The starting design was a 125-residue nanobody that sat against a universal stress protein from Burkholderiales, holding it mainly through CDR2, with help from CDR3 and the framework.

Target sequence: MYQHILVPLDGSATADRGLREAVQLAAERKSKLRLLHVIDDFPMLMEMSSVSSFDASMRKVREYGEDVLSKAQAAAAAADVQAETVLREVTQGRIADILIDEARSSGCDLIVMGTHGRRGFSRMALGSDADLVVRQSPVPVLLVRNDPQQS

Starting nanobody: QVQLQESGGGLVQPGGSLRLSCAASGLTEGINGYGWFRQAPGKEREFVAMIKVRYGITDYADSVKGRFTISRDNGKNTVYLQMDSLKPEDTAVYYCAARITRHGGYYSTVGYTSWGQGTQVTVSS

The predicted pose of the binder on its target:
């Protein structure tokens, strides 16, 4: 149980909180992580003013995603946790659909996600993507609230 | 609610420079992009520059490309517009805008959910 954990990452403090929980859980259970970053910026990229601006921006988007995944993999390695990285690019559809597809196709048995922990709006702190994942996931979803006071 | 406050506008001679600032406050953690727009008298508000927060990706209207630079200070939730080589046609009220939605583009006003009150930039000899 919980042998292969999907961890979606976007470089935010919220996602990083989920990563910390997933690393700790995997270290205790000797499970492995699948670290996923999804690029969903193609509508913005398609509106850019020139082909050269598009190419430069696409490189930045990919480099950012690779950096997020590399840092997360290093954090897992520091805890002796095996982690693989996946960079997905989507031109249509929802991030939630990509997360669910990745969990199913890779054989993950748990998804660990960070979520906003803002007071007075905590129920809405689930972004539309997290809500869809919780509703539609074929596997358990562990939501980890990011409390800004807890760094 | 996000509040935006522009500053740094003023009167400058052609060829001169100004730096506009936009301070964001309130519920700022959901902001994924900023834009600068301008409105000259009798004209519609037009796109000037955008910055996407996550990647630092920027883009500009053709009329200002090479002369204007948008940047952001993560520590202060402040966005800047450095305007160099100013021309009389740059005279306008400049608005800072912020977005929290994934819908709508960065190049039109409908893509932005919060707006500042504007700051006047006047370029005349």
């Amino acid at each position: 149980m919980y042998q292969h954990i999907l961890v979606p990452l976007d470089g935010s403090a919220t996602a990083d909180r989920g990563l910390r929980e997933a690393v700790q859980l995997a270290a205790e259970r000797k499970s492995k992580l699948r670290l996923l970053h999804v690029i969903d910026d193609f509508p913005m990229l398609m509106e850019m003013s020139s082909v050269s601006s598009f190419d430069a921006s696409m490189r930045k988007v990919r480099e950012y995603g690779e950096d997020v995944l590399s840092k997360a993999q290093a954090a897992a390695a520091a805890a002796d946790v095996q982690a693989e990285t996946v960079l997905r690019e989507v031109t249509q559809g929802r991030i939630a659909d990509i997360l669910i597809d990745e969990a199913r196709s890779s054989g993950c048995d748990l998804i660990v996600m960070g979520t906003h922990g803002r007071r007075g709006f905590s129920r809405m702190a689930l972004g539309s993507d997290a809500d869809l994942v919780v509703r539609q996931s074929p596997v358990p979803v562990l939501l980890v609230r990011n409390d800004p006071q807890q760094s | 609610q996000v509040q935006l406050q522009e500053s740094g506008g003023g009167l400058v001679q052609p060829g001169g420079s100004l730096r506009l600032s936009c301070a964001a406050s309130g519920l700022t953690e959901g902001i994924n992009g900023y834009g600068w727009f301008r409105q000259a008298p009798g004209k519609e508000r037009e796109f000037v520059a955008m910055i996407k927060v996550r990647y630092g990706i920027t883009d500009y209207a053709d009329s200002v490309k090479g002369r204007f630079t948008i940047s952001r200070d993560n520590g202060k939730n402040t966005v800047y517009l450095q305007m160099d080589s100013l021309k009389p046609e740059d005279t306008a009220v400049y608005y800072c805008a912020a977005r929290i939605t994934r819908h709508g583009g960065y190049y039109s006003t409908v893509g932005y959910t919060s707006w500042g009150q504007g700051t006047q930039v006047t370029v005349s000899s």

Residues are numbered sequentially along each chain, not by an antibody scheme. In CDR2, Met50, Lys52 and Ile57 gathered around the target's helical Met44, and Lys52 also formed a salt bridge with its Asp41. The nanobody's Arg54 and Tyr55 lay against the target's Tyr64, while Asp59 and framework Lys65 hydrogen bonded to Ser49 in a target loop. From CDR3, Arg102, Tyr106 and Tyr107 reached the target's Asp40, Met44 and Glu47, respectively.

All structures and binding effects described here were computed, and none has been tested by experiment. Each round mutated the incumbent, meaning the best nanobody so far, and was judged against it.

Round 1 made Arg54Lys in CDR2, where the arginine formed a salt bridge with the target's Asp10 and rested on its Tyr64. The mutation was predicted to be harmless, though no improvement, and the starting design stayed the incumbent. Lysine kept the Tyr64 contact without the salt bridge, which suggested that a long, positively charged side chain lying along the ring was enough.

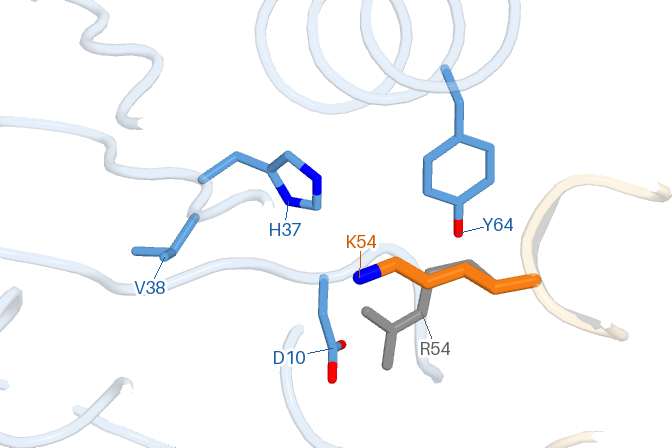
Arg54Lys near the target's Asp10, His37 and Tyr64, with the old side chain in gray, the new one in orange and target residues in blue. In every panel, a dashed line is a polar contact in that particular model; a bond that most other predictions lack is treated as absent in the text.

Round 2 tried Arg54His, replacing the same partner of the target's Asp10 and Tyr64. This was predicted to be harmful and was dropped. The variant could not be placed reliably on the target. Histidine is shorter than arginine or lysine and mostly uncharged, so it may have lacked the reach or charge that they shared.

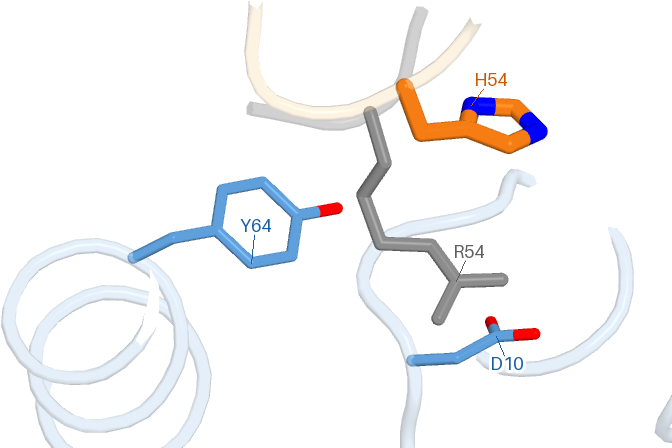
Arg54His with the target's Asp10 and Tyr64.

Round 3 combined Asp59Glu + Arg102Ala. Asp59 in CDR2 had packed against the target's Met48 and hydrogen bonded to both the side chain and backbone of Ser49, while Arg102 in CDR3 had paired with the target's Asp40. The combination was predicted to be harmful, and neither mutation was kept. Its binding position was uncertain. The longer glutamate may have overshot Ser49, and alanine offered Asp40 no polar partner, but the two effects could not be separated.

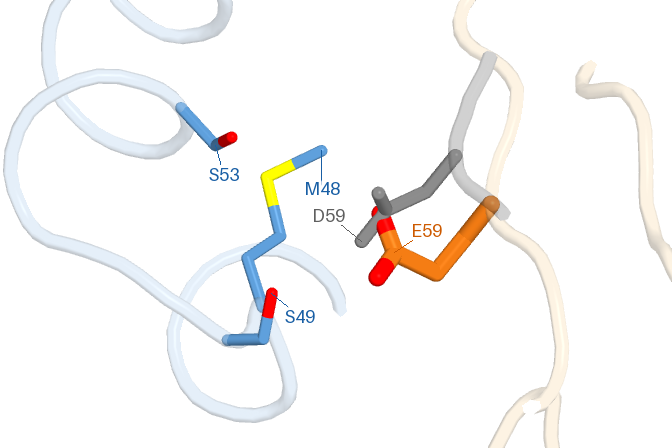
Asp59Glu, from the double mutant, with the target's Met48, Ser49 and Ser53.

Round 4 introduced Gly56Asp at a CDR2 position that only grazed the target's Lys60. It was predicted to be helpful, and the variant became the incumbent. The aspartate also just brushed Lys60, so direct contacts did not explain the gain. A negative charge near the lysine may have supplied some longer-range attraction.

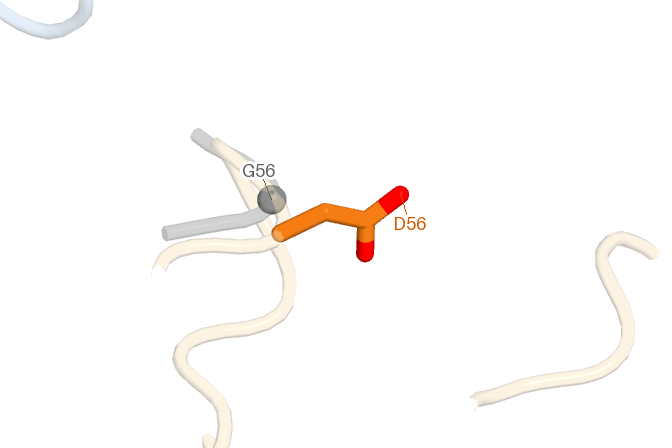
Gly56Asp, with no target residue near enough to be drawn.

Round 5 turned to the neighboring residue with Ile57Thr. The isoleucine had nestled among the target's Met44, Met48, Ser57 and Lys60. The prediction was strongly harmful, and isoleucine stayed. No dependable model of the complex emerged. Threonine keeps the branched shape but is smaller and carries a hydroxyl, so it probably filled this methionine-lined patch poorly and put a polar group where hydrocarbon was preferred.

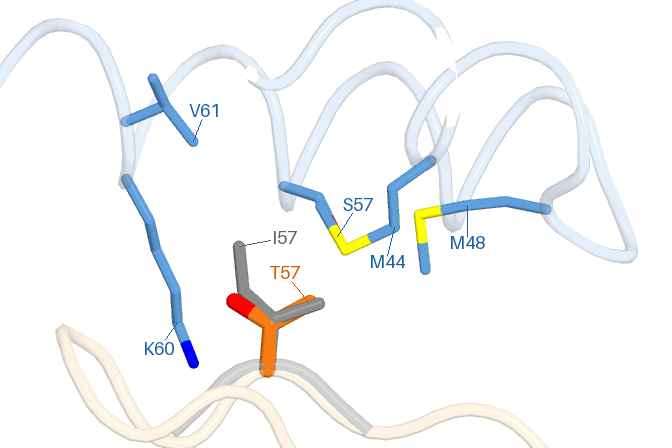
Ile57Thr laid onto the earlier design's pose, among the target's Met44, Met48, Ser57, Lys60 and Val61.

In round 6, Tyr107Arg replaced a CDR3 ring that leaned on the target's Glu47. This mutation was predicted to be helpful and joined Asp56 in the incumbent. Arginine preserved the packing and added a hydrogen bond to the backbone of Glu47, and the backbone of the nanobody's Tyr106 now bonded to that glutamate too. A long, positive hydrogen bond donor plausibly suited this acidic spot better than a ring did, although no salt bridge appeared.

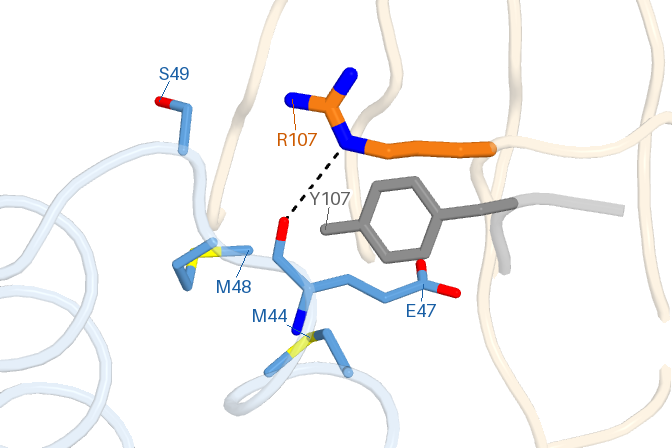
Tyr107Arg with the target's Met44, Glu47, Met48 and Ser49.

Round 7 made the same substitution one position earlier, Tyr106Arg. This tyrosine packed against the target's Met44 and bonded to Glu47 through its own backbone. Here the change was predicted to be very harmful and was discarded. The model no longer settled on a binding position. Aromatic rings pack well against methionine, and a flexible, charged side chain was probably a poor replacement for that flat surface.

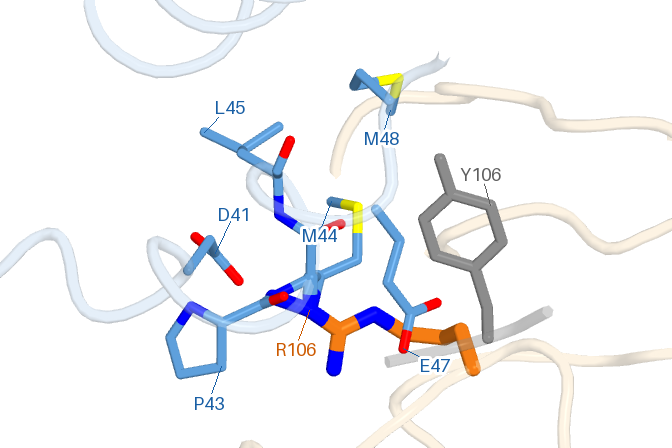
Tyr106Arg with nearby target residues, including Pro43, Met44, Glu47 and Met48.

Round 8 returned to CDR2 with Tyr55His. The tyrosine hydrogen bonded to the target's Asp41 and packed against Asp41, Val61 and Tyr64. Histidine was predicted to be severely harmful, leaving the incumbent unchanged. The resulting placement was too uncertain to yield contacts. A smaller, more polar ring probably could not both cover Val61 and Tyr64 and reach the aspartate.

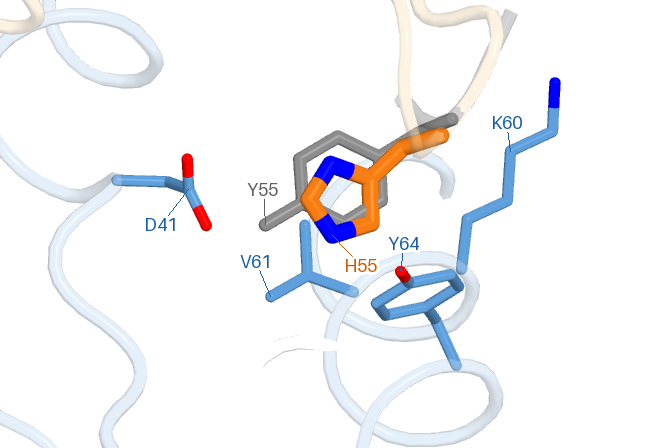
Tyr55His with the target's Asp41, Lys60, Val61 and Tyr64.

Round 9 tested Gly105Leu in CDR3, where the glycine made only glancing contact with the target's Pro43 and Glu47. It was predicted to be harmful and was not kept. Leucine packed against Glu47, and the nanobody's His103 gained contact with the target's Asp40, but Arg107 lost its hydrogen bond to the Glu47 backbone. The added bulk may have shifted the loop, trading a useful polar bond for less valuable packing.

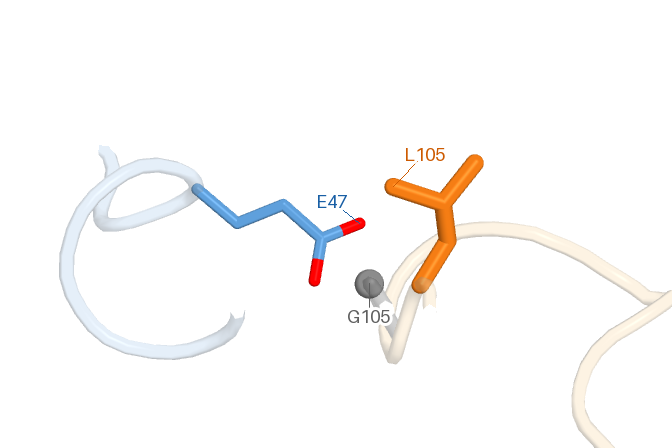
Gly105Leu beside the target's Glu47.

Round 10 put a larger ring in CDR2 with Tyr55Trp, again replacing the tyrosine that spanned the target's Asp41, Val61 and Tyr64. The predicted effect was strongly harmful, so tyrosine remained. The variant had no trustworthy position on the target. With both a smaller and a larger ring faring badly, the site appeared to need tyrosine's particular shape, its hydroxyl, or both.

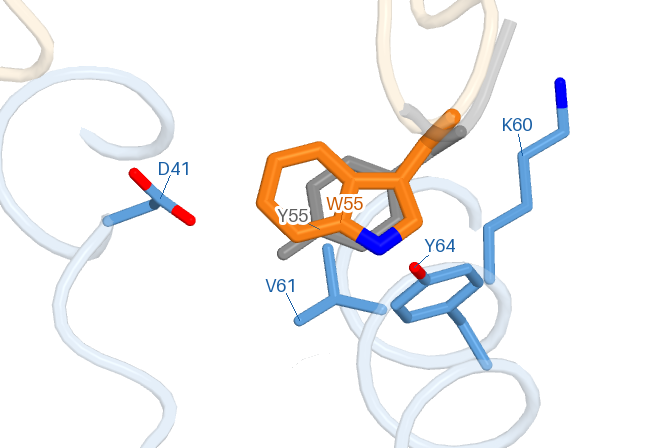
Tyr55Trp with the target's Asp41, Lys60, Val61 and Tyr64.

Round 11 paired Tyr55Trp + Tyr106Arg, removing the ring beside the target's Asp41, Val61 and Tyr64 along with the ring on its Met44. The pair was predicted to be very harmful and was set aside. Once more the complex could not be modeled with confidence. Each mutation had been damaging alone, and nothing suggested that either compensated for the other.

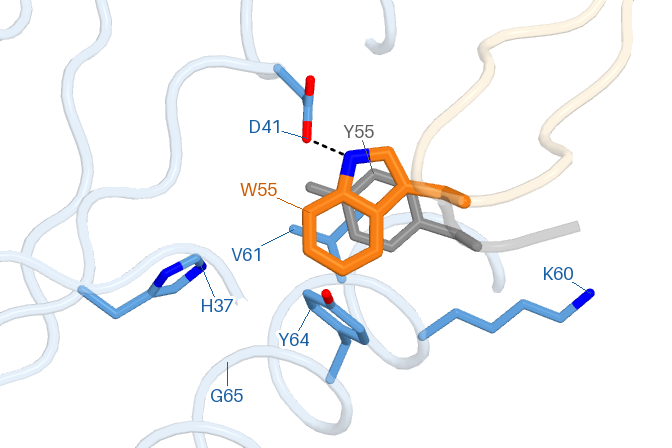
Tyr55Trp, from the double mutant, with target residues including His37, Asp41, Val61 and Tyr64.

Round 12 offered Tyr106Leu in place of the tyrosine that contacted the target's Met44 and Glu47. Leucine was predicted to be highly harmful and was rejected. The binding position was again unresolved. Since a hydrophobic side chain fared badly just as a charged one had, greasiness alone seemed insufficient, and the broad aromatic ring was the likelier requirement.

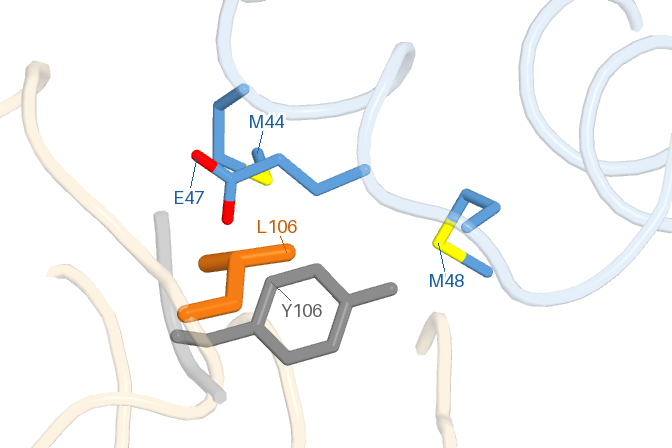
Tyr106Leu with the target's Met44, Glu47 and Met48.

Round 13 made Arg102Ser in CDR3. Although this arginine had begun in a salt bridge with the target's Asp40, it only skimmed that residue in the incumbent. The mutation was predicted to be helpful and was carried forward with Asp56 and Arg107. Serine formed a hydrogen bond to Asp40. A short hydroxyl-bearing side chain may have fitted the available gap better than a long, mobile one that was scarcely engaged.

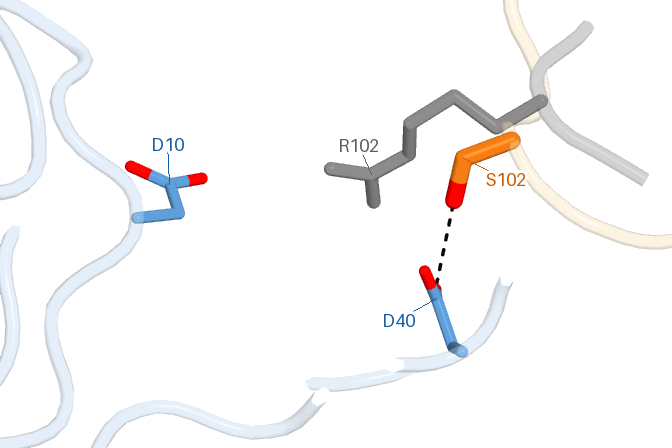
Arg102Ser with the target's Asp10 and Asp40.

In round 14, Thr101Gly removed a CDR3 side chain that had no persistent contact with the target. The change was predicted to be harmful, and threonine was retained. Glycine made no lasting contact either, but the hydrogen bonds from Ser102 to the target's Asp40 and from Arg107 to its Glu47 backbone both disappeared. Threonine restricts the backbone far more than glycine does, so it may have been holding the loop in shape.

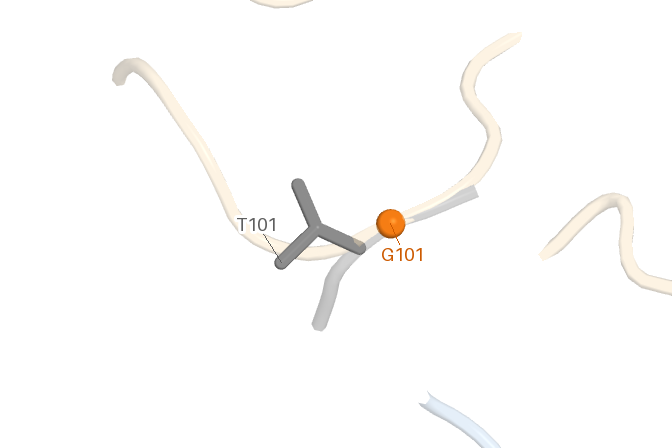
Thr101Gly, with no target residue within drawing distance.

Round 15 tried His103Glu at a CDR3 position lightly touching the target's Asp40. This was predicted to be harmful and went no further. The glutamate made only a faint contact with the target's Arg94. A negative charge may have been unwelcome near the target's Asp40 and Asp129, with too little attraction from the arginine to offset it.

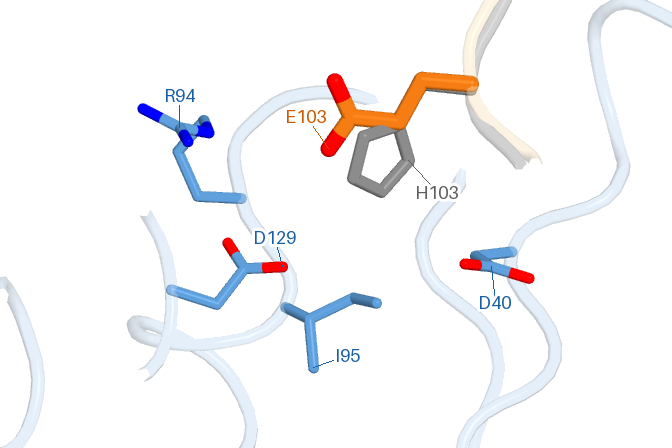
His103Glu with the target's Asp40, Arg94, Ile95 and Asp129.

Round 16 introduced Gly104Ser, where the CDR3 glycine brushed the target's Pro43 and Met44. The prediction was harmful, so the incumbent stood. Serine grazed only Pro43, and the nanobody's Glu29 picked up a contact with the target's His116. These small shifts did not clearly account for the loss, though the loop may have needed a bend that glycine adopts more easily.

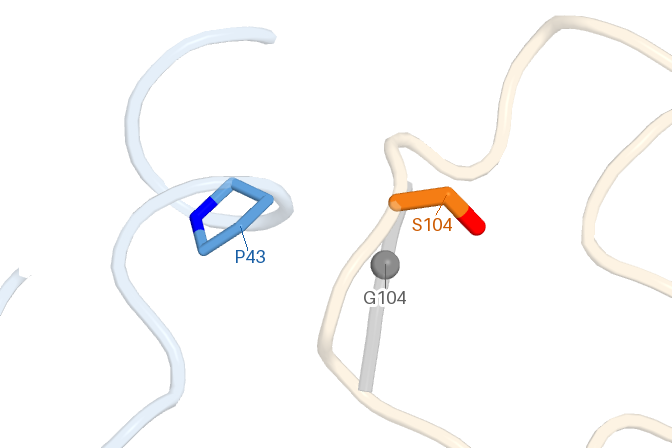
Gly104Ser beside the target's Pro43.

Round 17 combined Gly30Ser + His103Asn. Gly30 in CDR1 had no regular contact with the target, and His103 in CDR3 sat at the fringe of its Asp40. Together the mutations were predicted to be helpful, and both entered the incumbent. Ser30 still made no consistent contact and Asn103 remained marginal to Asp40, but the backbone of the nanobody's Asp56 gained a hydrogen bond to the target's Lys60. The benefit may have come from a small change in how the nanobody sat, and neither mutation could be credited alone.

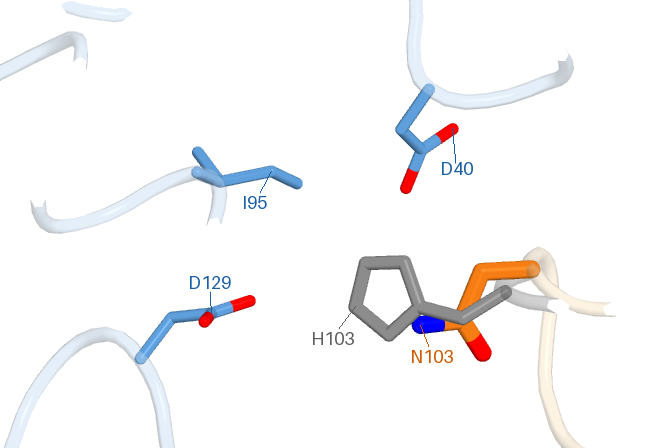
His103Asn, from the double mutant, with the target's Asp40, Ile95 and Asp129.

Round 18 applied Gly104Ser to this updated incumbent, in which the glycine still lay lightly against the target's Pro43 and Met44. It was predicted to be strongly harmful and was not adopted. Serine kept those faint contacts, but in CDR2, Asp56 lost its backbone bond to the target's Lys60 and Asp59 lost its packing against Ser49. Harm in both backgrounds supported a structural role for the glycine, whose replacement may have disturbed the seating of the whole nanobody.

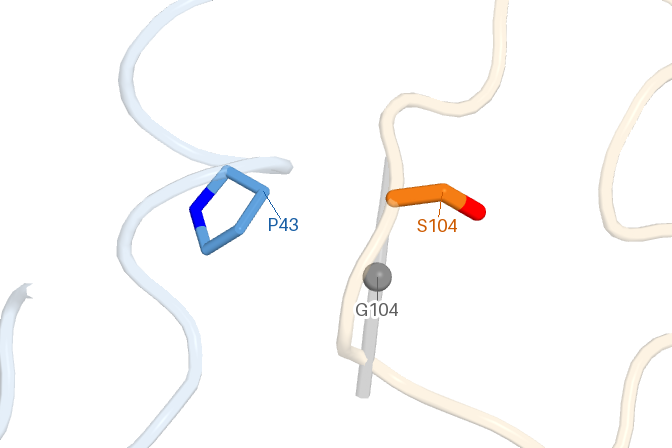
Gly104Ser in the updated background, beside the target's Pro43.

The best design overall was the round 17 variant, carrying Gly30Ser + Gly56Asp + Arg102Ser + His103Asn + Tyr107Arg. It was predicted to bind far better than the starting design, and its interface was modeled with confidence.

Final nanobody: QVQLQESGGGLVQPGGSLRLSCAASGLTESINGYGWFRQAPGKEREFVAMIKVRYDITDYADSVKGRFTISRDNGKNTVYLQMDSLKPEDTAVYYCAARITSNGGYRSTVGYTSWGQGTQVTVSS

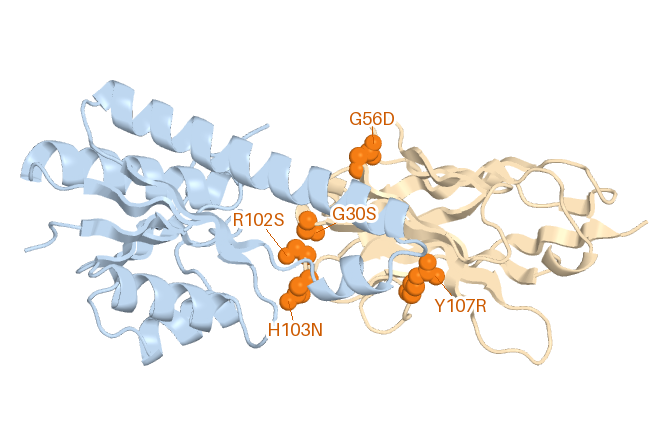
The whole final complex, with the target in pale blue, the nanobody in pale orange and the side chains that differ from the start as orange spheres.

Taken together, the predictions favored preserving the hydrophobic and aromatic center of the interface: tyrosine at nanobody position 55 against the target's Asp41, Val61 and Tyr64, isoleucine at 57 against its Met44 and Lys60, and tyrosine at 106 on its Met44. The nanobody's Met50 and Lys52 also covered Met44, with Lys52 paired to Asp41, while Asp59 and Lys65 held the target's Ser49. Those contacts persisted, but none was tested by a single mutation. Position 54 favored a long, positive side chain along the target's Tyr64, and its salt bridge to Asp10 appeared dispensable.

The predicted gains came from polar residues around that center: arginine at nanobody position 107 against the target's Glu47, aspartate at 56 near Lys60, serine at 102 near Asp40 (although that hydrogen bond was not among the final contacts), and Ser30 with Asn103 as a pair. The predictions argued against replacing either central tyrosine, making position 57 smaller and polar, or placing histidine at 54 or an acid at 103. They also favored leaving Thr101, Gly104 and Gly105 alone, since these residues made little or no contact with the target yet seemed to shape the loop that did.